# Side-chain replacements in a minibinder against translation initiation factor IF-3

This site on translation initiation factor IF-3, from an unclassified Armatimonadota bacterium, presents a partly nonpolar helix face beside an exposed stretch of backbone, with charged groups around the rim. A binder must cover the nonpolar surface while giving the polar groups partners to replace water.

Target sequence: MRLCKTRDRRRRSIEREARINDRIRVREVRLIGANGEQLGVVPTREALARAQEAALDLVEIAPTAAPPVCKIMDYGRFKFEQSKKDRDAQRKSRAGDLKGMRMSPKIGEHDFQVKARRVKEFLQEGNKVRVAMWFRGREMAHPKVGEVLLVRLAHLVADVGTVEGTPKLEGRNMIMILAPRKGHGP

Starting 68-residue minibinder: GEEKIRRVRRLMREYQDKGIIGAFLIFTFEKDGEDEIKNVTFMFPPNVPNTKEIYREIKRKVEEILSQ

Folding the sequences together gives this model.
């Protein structure tokens, strides 16, 4: 649950494209050269001229600074590499998802086997699984049935998954995290 | 804390490696920022003899670790 609330920098920035070249209208900028050299505060016209001489772009990387900070770079290449990084991060996020599985201590054997099979499938796909044993009412006084079911589940999926840490009671839920077994070399 | 959990896990793995027990889980709860052991639950493999005696032995050893 907590994992789905990780900070998403993309959402917070509400990304606006950086101002480049002619769109930089301030009189002076703090200029960073293509190789990262600090060139100090210079007139924007001079910064533009230097970028043009290098066949590169003048990119405003810190618009809120006083004066704004600009860097000479190939902006098209920068956007391409940034877009690639975003796609790679999305792929890793999907492959490493945390799947949920809830069950009751009163679960019938057929339903238990169905859920165990589903958990095994999630693990085989490379996902972690958060198993929540949901105790209702007086079931909290006698948690052993749920604990035995969790041990049985861990046993049934042992070939494809391992228990991460120790199962913990969180309110009315006993939580067990299963991680995919990493049995392959580098 | 973590030290006691580590010691109990080592004990249970020794029994598991010898084939005396099957799967086991150590259940914990959080108290004052530390994880504490709530219960240890384990299965016996099929057809293991003297399970009552083995259970009592494991219980005693776990309780010894927790009392230190």
């Amino acid at each position: 649950m907590r994992l789905c609330k990780t900070r998403d920098r993309r959402r917070r920035s509400i990304e606006r494209e950086a101002r480049i070249n002619d769109r930089i209208r301030v009189r002076e900028v703090r200029l960073i050269g293509a190789n990262g050299e600090q060139l100090g505060v210079v007139p924007t016209r001079e910064a533009l001229a230097r970028a043009q001489e290098a066949a590169l772009d003048l990119v405003e990387i810190a618009p809120t600074a006083a004066p704004p900070v600009c860097k000479i770079m190939d902006y098209g290449r920068f956007k391409f590499e940034q877009s690639k990084k975003d796609r790679d991060a999305q792929r890793k996020s999907r492959a490493g998802d945390l799947k949920g599985m809830r069950m009751s201590p009163k679960i019938g054997e057929h339903d238990f086997q169905v859920k165990a099979r589903r958990v095994k499938e999630f693990l085989q796909e490379g996902n972690k699984v958060r198993v929540a044993m949901w105790f209702r009412g007086r079931e909290m006084a006698h948690p052993k049935v749920g604990e035995v079911l969790l041990v049985r589940l861990a046993h049934l999926v042992a070939d494809v998954g391992t228990v991460e840490g120790t199962p913990k009671l969180e309110g009315r839920n006993m939580i067990m995290i299963l991680a995919p077994r990493k049995g392959h070399g580098p | 804390g973590e030290e006691k959990i580590r010691r109990v896990r080592r004990l249970m793995r020794e029994y598991q490696d010898k084939g005396i027990i099957g799967a086991f889980l150590i259940f914990t709860f959080e108290k004052d920022g530390e994880d504490e052991i709530k219960n240890v639950t384990f299965m016996f493999p099929p057809n293991v003899p003297n399970t009552k005696e083995i259970y009592r032995e494991i219980k005693r050893k776990v309780e010894e670790i927790l009392s230190q």

All structures are models, and whether a replacement strengthens, weakens or maintains binding is assessed by computation rather than measurement.

The starting binder engages the site through two strands. On the first, A23, L25 and F27 lie against the target helix, I26 meets target T166, and T28 hydrogen-bonds to target T166, P167 and L169. On the second, T41 and M43 cover more of the helix, D35 pairs with target K168, and K38, N39 and T41 make polar contacts with target E147. Each design is compared with the current lead, initially this starting binder.

## Design 1

The replacements L25V, I26L, F27P and T28I give a large predicted loss. The complex cannot be modelled reliably, so the new contacts are unknown. Proline removes the ring that lies against target L150, V151 and M174, and it lacks a backbone NH. It may therefore disturb both packing and strand geometry, although its effect is not isolated.

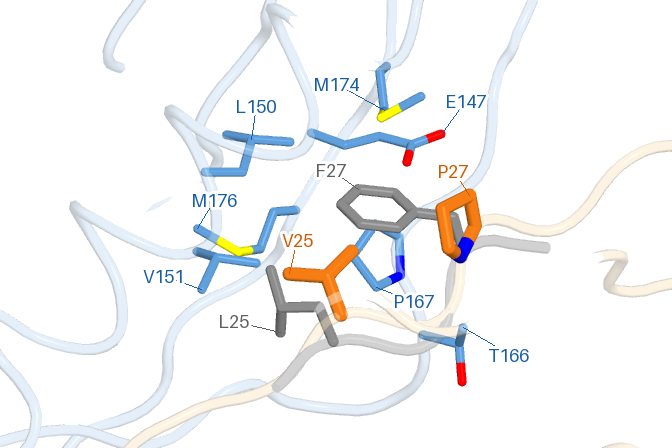
L25V and F27P near target L150, V151, P167 and M174, with old side chains in gray, new ones in orange and target residues in blue. Dashes in these pictures mark polar contacts in a single prediction; some don't hold up in repeat predictions, and the text doesn't count them.

## Design 2

Combining L25T with F27Y is expected to reduce affinity greatly. Both original side chains touch target L150, V151 and P167, and both replacements carry a hydroxyl group. Burying hydroxyls on this nonpolar patch could be costly, but no dependable binding geometry emerges to confirm it.

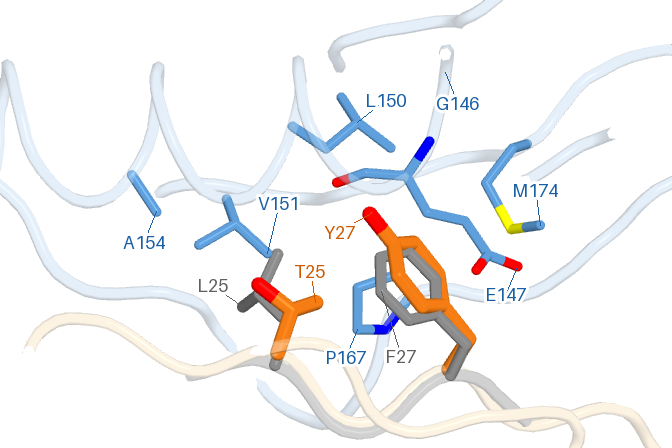
L25T and F27Y, overlaid on the earlier pose, with target E147, L150, V151 and P167.

## Design 3

With R9K, F27Q, K38R and N39Y, predicted affinity decreases sharply. In the current lead, R9 only grazes the target, whereas F27, K38 and N39 all meet target E147. The variant's placement is uncertain. Exchanging the phenyl ring for a polar amide plausibly costs nonpolar contact, though the other replacements may contribute.

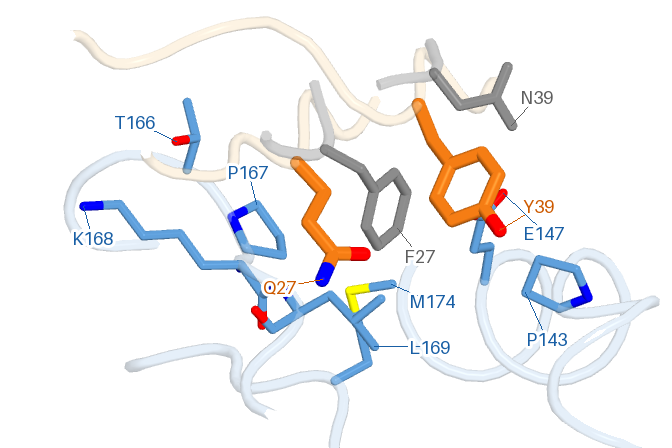
F27Q and N39Y, overlaid on the earlier pose, with target E147, P167 and M174.

## Design 4

A23S, L25V, K38I and N39G together produce a large predicted loss. Isoleucine and glycine cannot reproduce the salt bridge and hydrogen bond that K38 and N39 make with target E147. Leaving that carboxylate short of partners is one possible cause, but without a reliable model it cannot be separated from the first-strand changes.

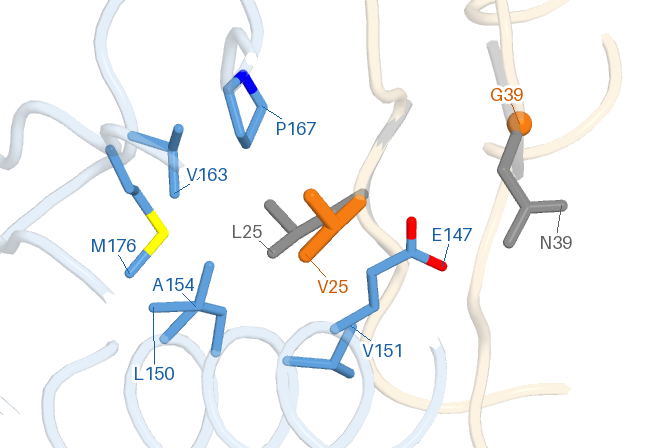
L25V and N39G, overlaid on the earlier pose, with target E147, L150, V151 and V163.

## Design 5

The pair L25K and D35Q is expected to reduce affinity severely, and the binder finds no convincing position. Lysine would bring a charge among target L150, V151, V163, P167 and M176, where nothing obvious compensates for it. Glutamine also gives up the salt bridge from D35 to target K168. Either could account for the result.

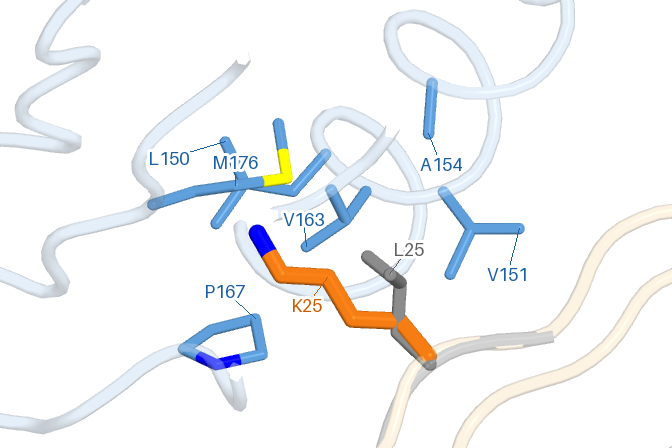
L25K, overlaid on the earlier pose, with target L150, V163, P167 and M176.

## Design 6

When T41L and F44L are introduced, predicted affinity increases. T41 hydrogen-bonds to target E147 and touches V148 and V151, whereas L41 rests against E147 and V148 without that bond. L44 only brushes target H155, while F44 has no stable contact. Elsewhere, binder A23 reaches target A154, F27 leaves target L150, and T28 loses hydrogen bonds to target T166 and P167.

Covering the helix with a larger nonpolar side chain may outweigh the lost polar contacts, although F44L could share the credit. Both replacements are carried forward.

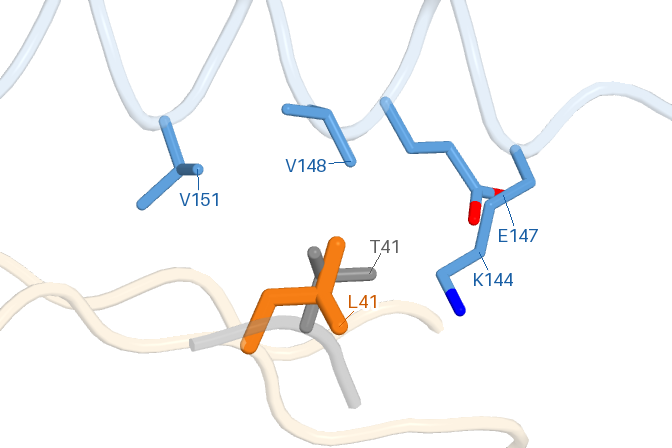
T41L with target K144, E147, V148 and V151.

## Design 7

Q16E with L25F brings a large predicted loss. Binder Q16 lies at the margin, near target A158, while L25 sits among target L150, V151, V163, P167 and M176. A rigid phenyl ring may be too bulky for that recess, an inference left tentative by the lack of a trustworthy complex.

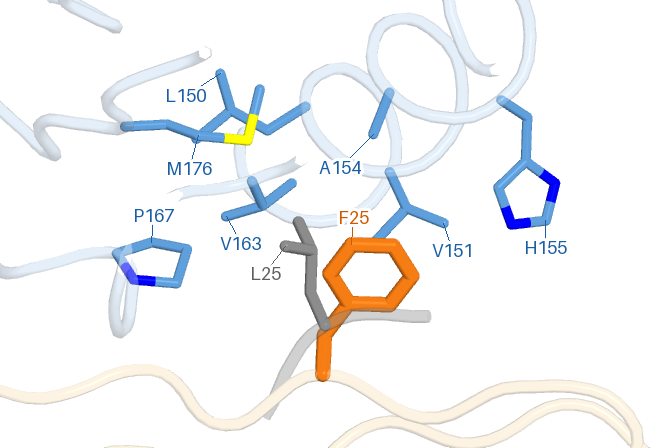
L25F with target L150, V151, V163, P167 and M176.

## Design 8

R9H and K38H are expected to reduce affinity. Position 9 loses its faint contact with target G165 and T166, and the K38 salt bridge to target E147 becomes a hydrogen bond. The binder shifts, bringing F27 onto target L150 and V151 but drawing M43 away from target R152. Histidine, shorter and mostly neutral, is probably a poorer partner for the carboxylate.

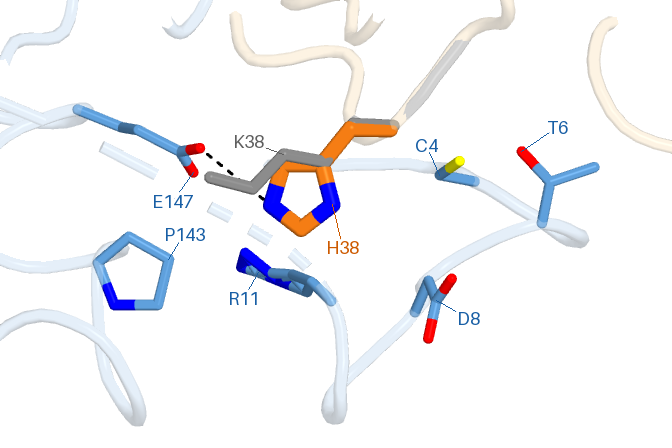
K38H, with the old binder overlaid on the new pose, near target R11, P143 and E147.

## Design 9

Predicted affinity decreases steeply with I26L and F42H. I26 rests on target T166, whereas L26 only skims T166 and P167. Position 42 stays at the fringe of target V151. These small differences do not explain so large an effect, though both replacements might make the binder's own sheet less stable.

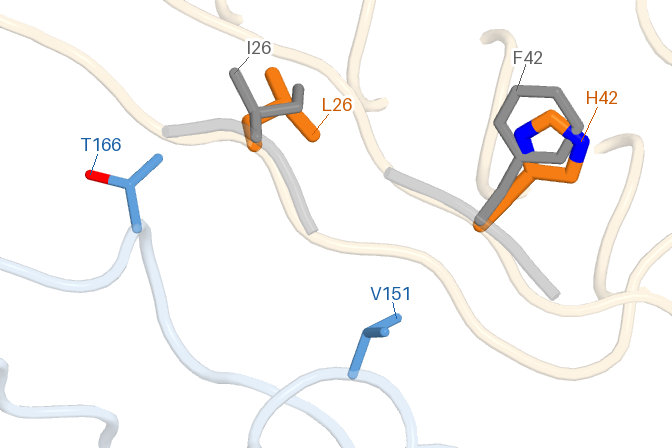
I26L and F42H with target V151 and T166.

## Design 10

G22H, F27H, L41I and M43E lead to a large predicted loss, with no well-defined complex. In the current lead, F27 touches target E147, P167 and M174, and M43 covers target V151, R152 and H155. Histidine and glutamate make both positions more polar, which may suit this surface poorly. The effects of G22H and L41I are unresolved.

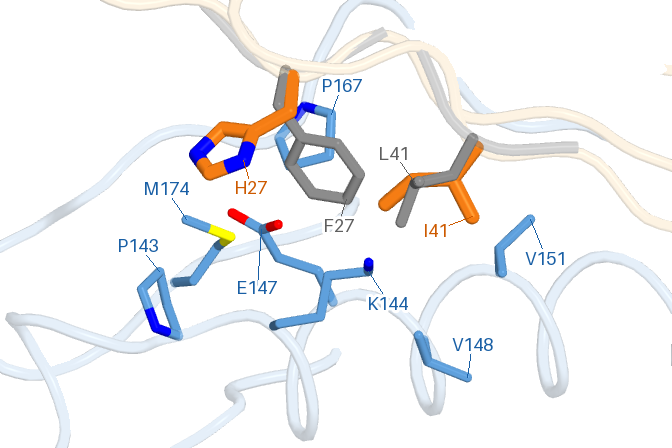
F27H and L41I, overlaid on the earlier pose, with target E147, V148, P167 and M174.

## Design 11

Introducing F24W and K38F is expected to reduce affinity substantially. F38 lies against target P143, E147 and M174 but cannot form lysine's salt bridge, and W24 loses a marginal contact with target V151. As the binder shifts, F27 gains target L150 and V151, while A23, L25 and M43 lose target A154, M176 and H155, respectively. The added aromatic contact apparently does not repay these losses.

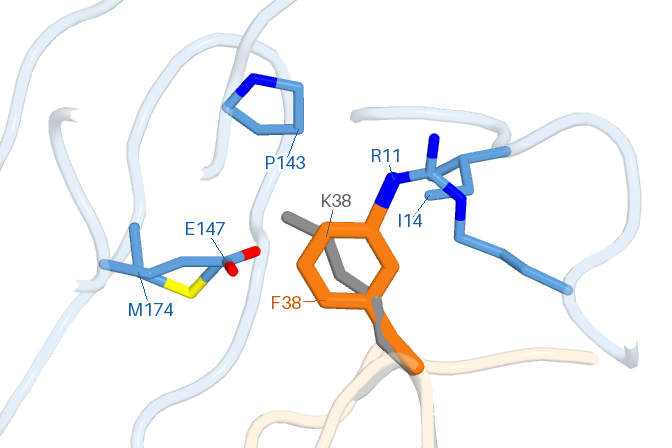
K38F, with the old binder overlaid on the new pose, near target P143, E147 and M174.

## Design 12

For L25F with L41E, the outcome is a large predicted loss. The binding geometry is undetermined, but two liabilities are plausible. Phenylalanine may again crowd the recess around target V163 and M176, and glutamate would put a negative charge where L41 touches the acidic target E147.

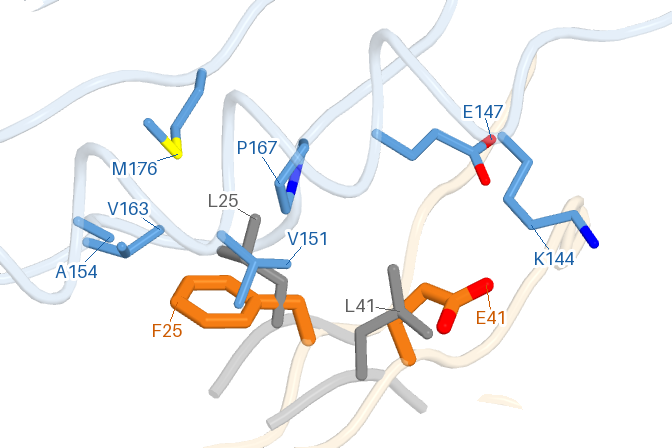
L25F and L41E with target E147, V151, V163 and M176.

## Design 13

With A23L, T28Q, F42Q and P45N, predicted affinity decreases greatly. Binder A23 fits against target A154 and H155, while the other three positions touch the target only lightly in the current lead. Leucine may hold the strand away from the helix, or the polar replacements may unsettle the fold. The model is too uncertain to distinguish these possibilities.

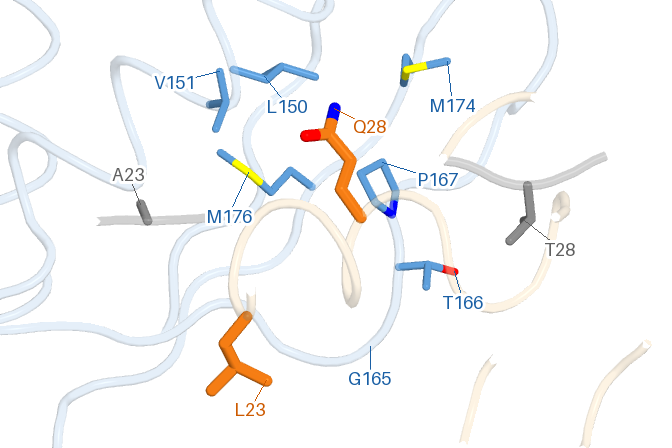
A23L and T28Q, overlaid on the earlier pose, with target V151, T166 and P167.

## Design 14

G22K and I26G give a large predicted loss, and the binder cannot be placed with confidence. Lysine adds a long, charged side chain where G22 approaches target H155 and A158. Glycine removes the side chain that meets target T166 and makes the backbone more flexible, so the first strand may hold its shape less well.

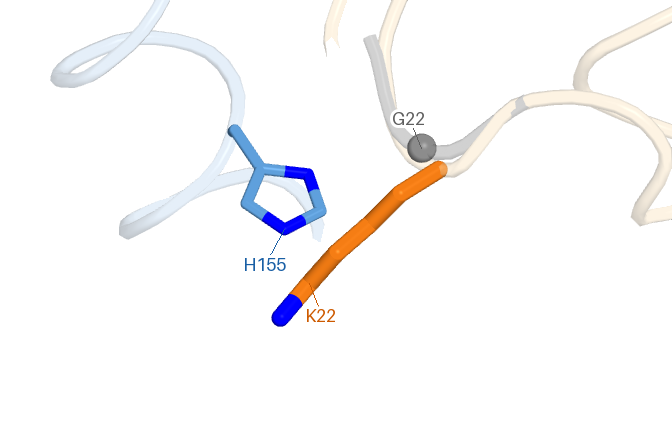
G22K, overlaid on the earlier pose, with target H155.

## Design 15

The replacements K38R, N39R, P46E and N50D are expected to enhance affinity. R38 keeps the salt bridge to target E147, and R39 forms another where N39 has only a glancing contact. R39 also lies along target K144, despite their like charges. The backbone of binder A23 gains a hydrogen bond to target H155, while I26 loses contact with target T166.

E46 and D50 make no lasting target contact, so fuller charge pairing with E147 is the simplest explanation, though it is not tested alone. All four replacements enter the current lead.

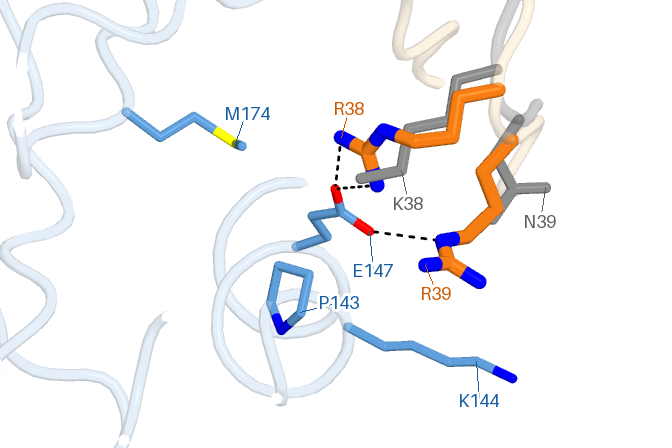
K38R and N39R with target P143, K144, E147 and M174.

## Design 16

A23E, L25F, F27A and L41A together cause a large predicted loss. The alanines remove most of the side-chain surface that meets target E147, V148, V151, P167 and M174, while positions 23 and 25 grow bulkier. No reliable complex results, perhaps because the interface is hollowed at one end and crowded at the other.

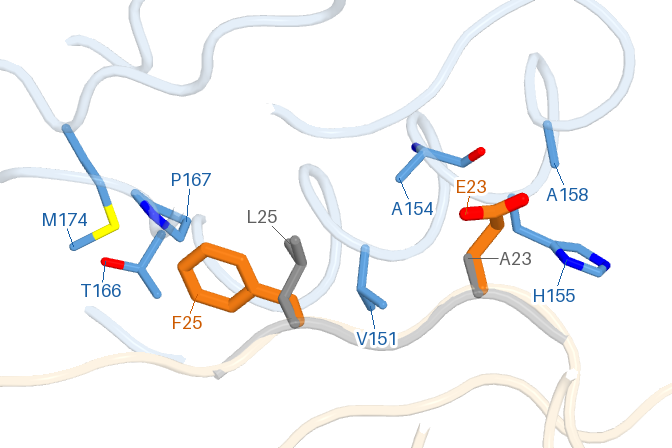
L25F and A23E, overlaid on the earlier pose, with target V151, A154, H155 and P167.

## Design 17

With L25A and P45R, predicted affinity increases. L25 contacts target L150, V151, V163, P167 and M176, of which A25 retains only P167. However, binder F27 now reaches target L150 and V151, and I26 returns to target T166. R45 merely brushes target H155, which loses its hydrogen bond to the binder's A23 backbone.

A small side chain at position 25 may let the strand settle so that its neighbours fit better. A residue with extensive contacts is thus not necessarily the most suitable one, although P45R may also contribute. Both replacements are retained.

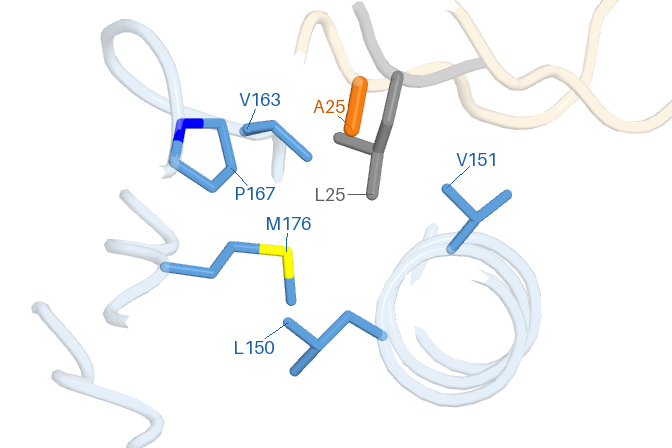
L25A with target L150, V151, V163, P167 and M176.

## Design 18

L41T with F42L is expected to reduce affinity. T41 still touches target V148 and V151, but it loses leucine's contact with E147 without recovering the hydrogen bond of the starting binder. Position 42 remains peripheral to target V151. The result agrees with design 6 in suggesting that leucine suits position 41, though each comparison includes a second replacement.

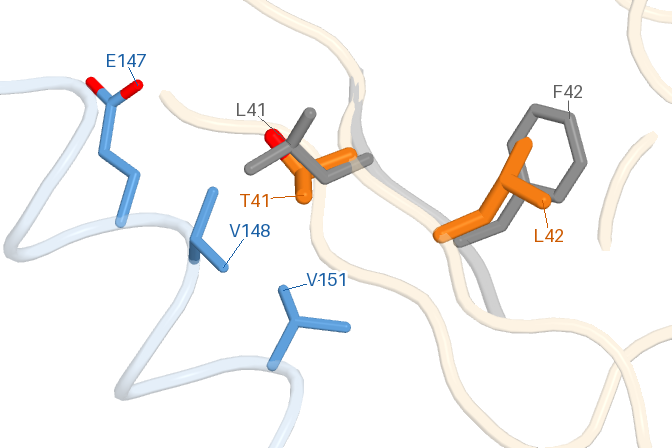
L41T and F42L with target E147, V148 and V151.

## The resulting binder

Design 17 is the best overall, with a large predicted gain over the starting binder. It carries L25A, K38R, N39R, T41L, F44L, P45R, P46E and N50D, and its interface is modelled with confidence.

Final sequence: GEEKIRRVRRLMREYQDKGIIGAFAIFTFEKDGEDEIRRVLFMLRENVPDTKEIYREIKRKVEEILSQ

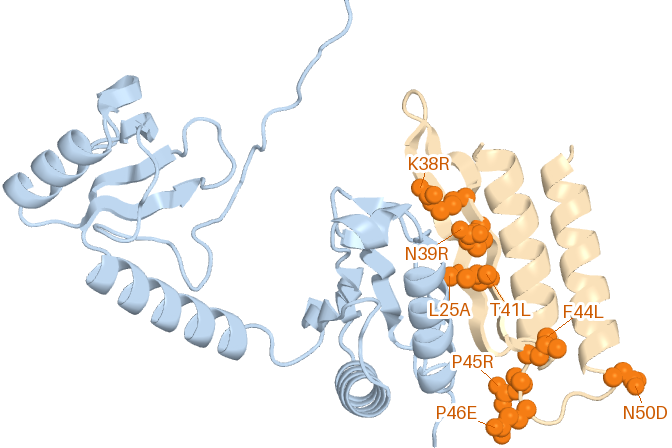
The whole final complex, with the target in pale blue, the binder in pale orange and side chains that differ from the start as orange spheres.

## What this target wants from a binder

The predictions favor a nonpolar face built from binder F27, L41 and M43, covering the target helix from E147 to H155, with F27 also reaching target P167 and M174. Beside these larger side chains, they favor alanine at positions 23 and 25. Binder I26 and T28 hold the adjacent target loop, I26 by resting on T166 and T28 through hydrogen bonds to T166 and the P167 backbone. At the rim, the preferred charges are complementary: positive side chains at 38 and 39, with R39 bridging to target E147 in the final model, and D35 opposite target K168.

The predictions disfavor designs that replace F27, put aromatic or polar side chains at 25, enlarge 22 or 23, place acids at 41 or 43, or remove the positive charge at 38. Changes to I26, T28 and F42 also appear only in predicted losses. Because every design combines replacements, these preferences are inferences about individual positions, and the pattern they support most broadly is close nonpolar coverage of the helix, without crowding, with positive charge beside target E147.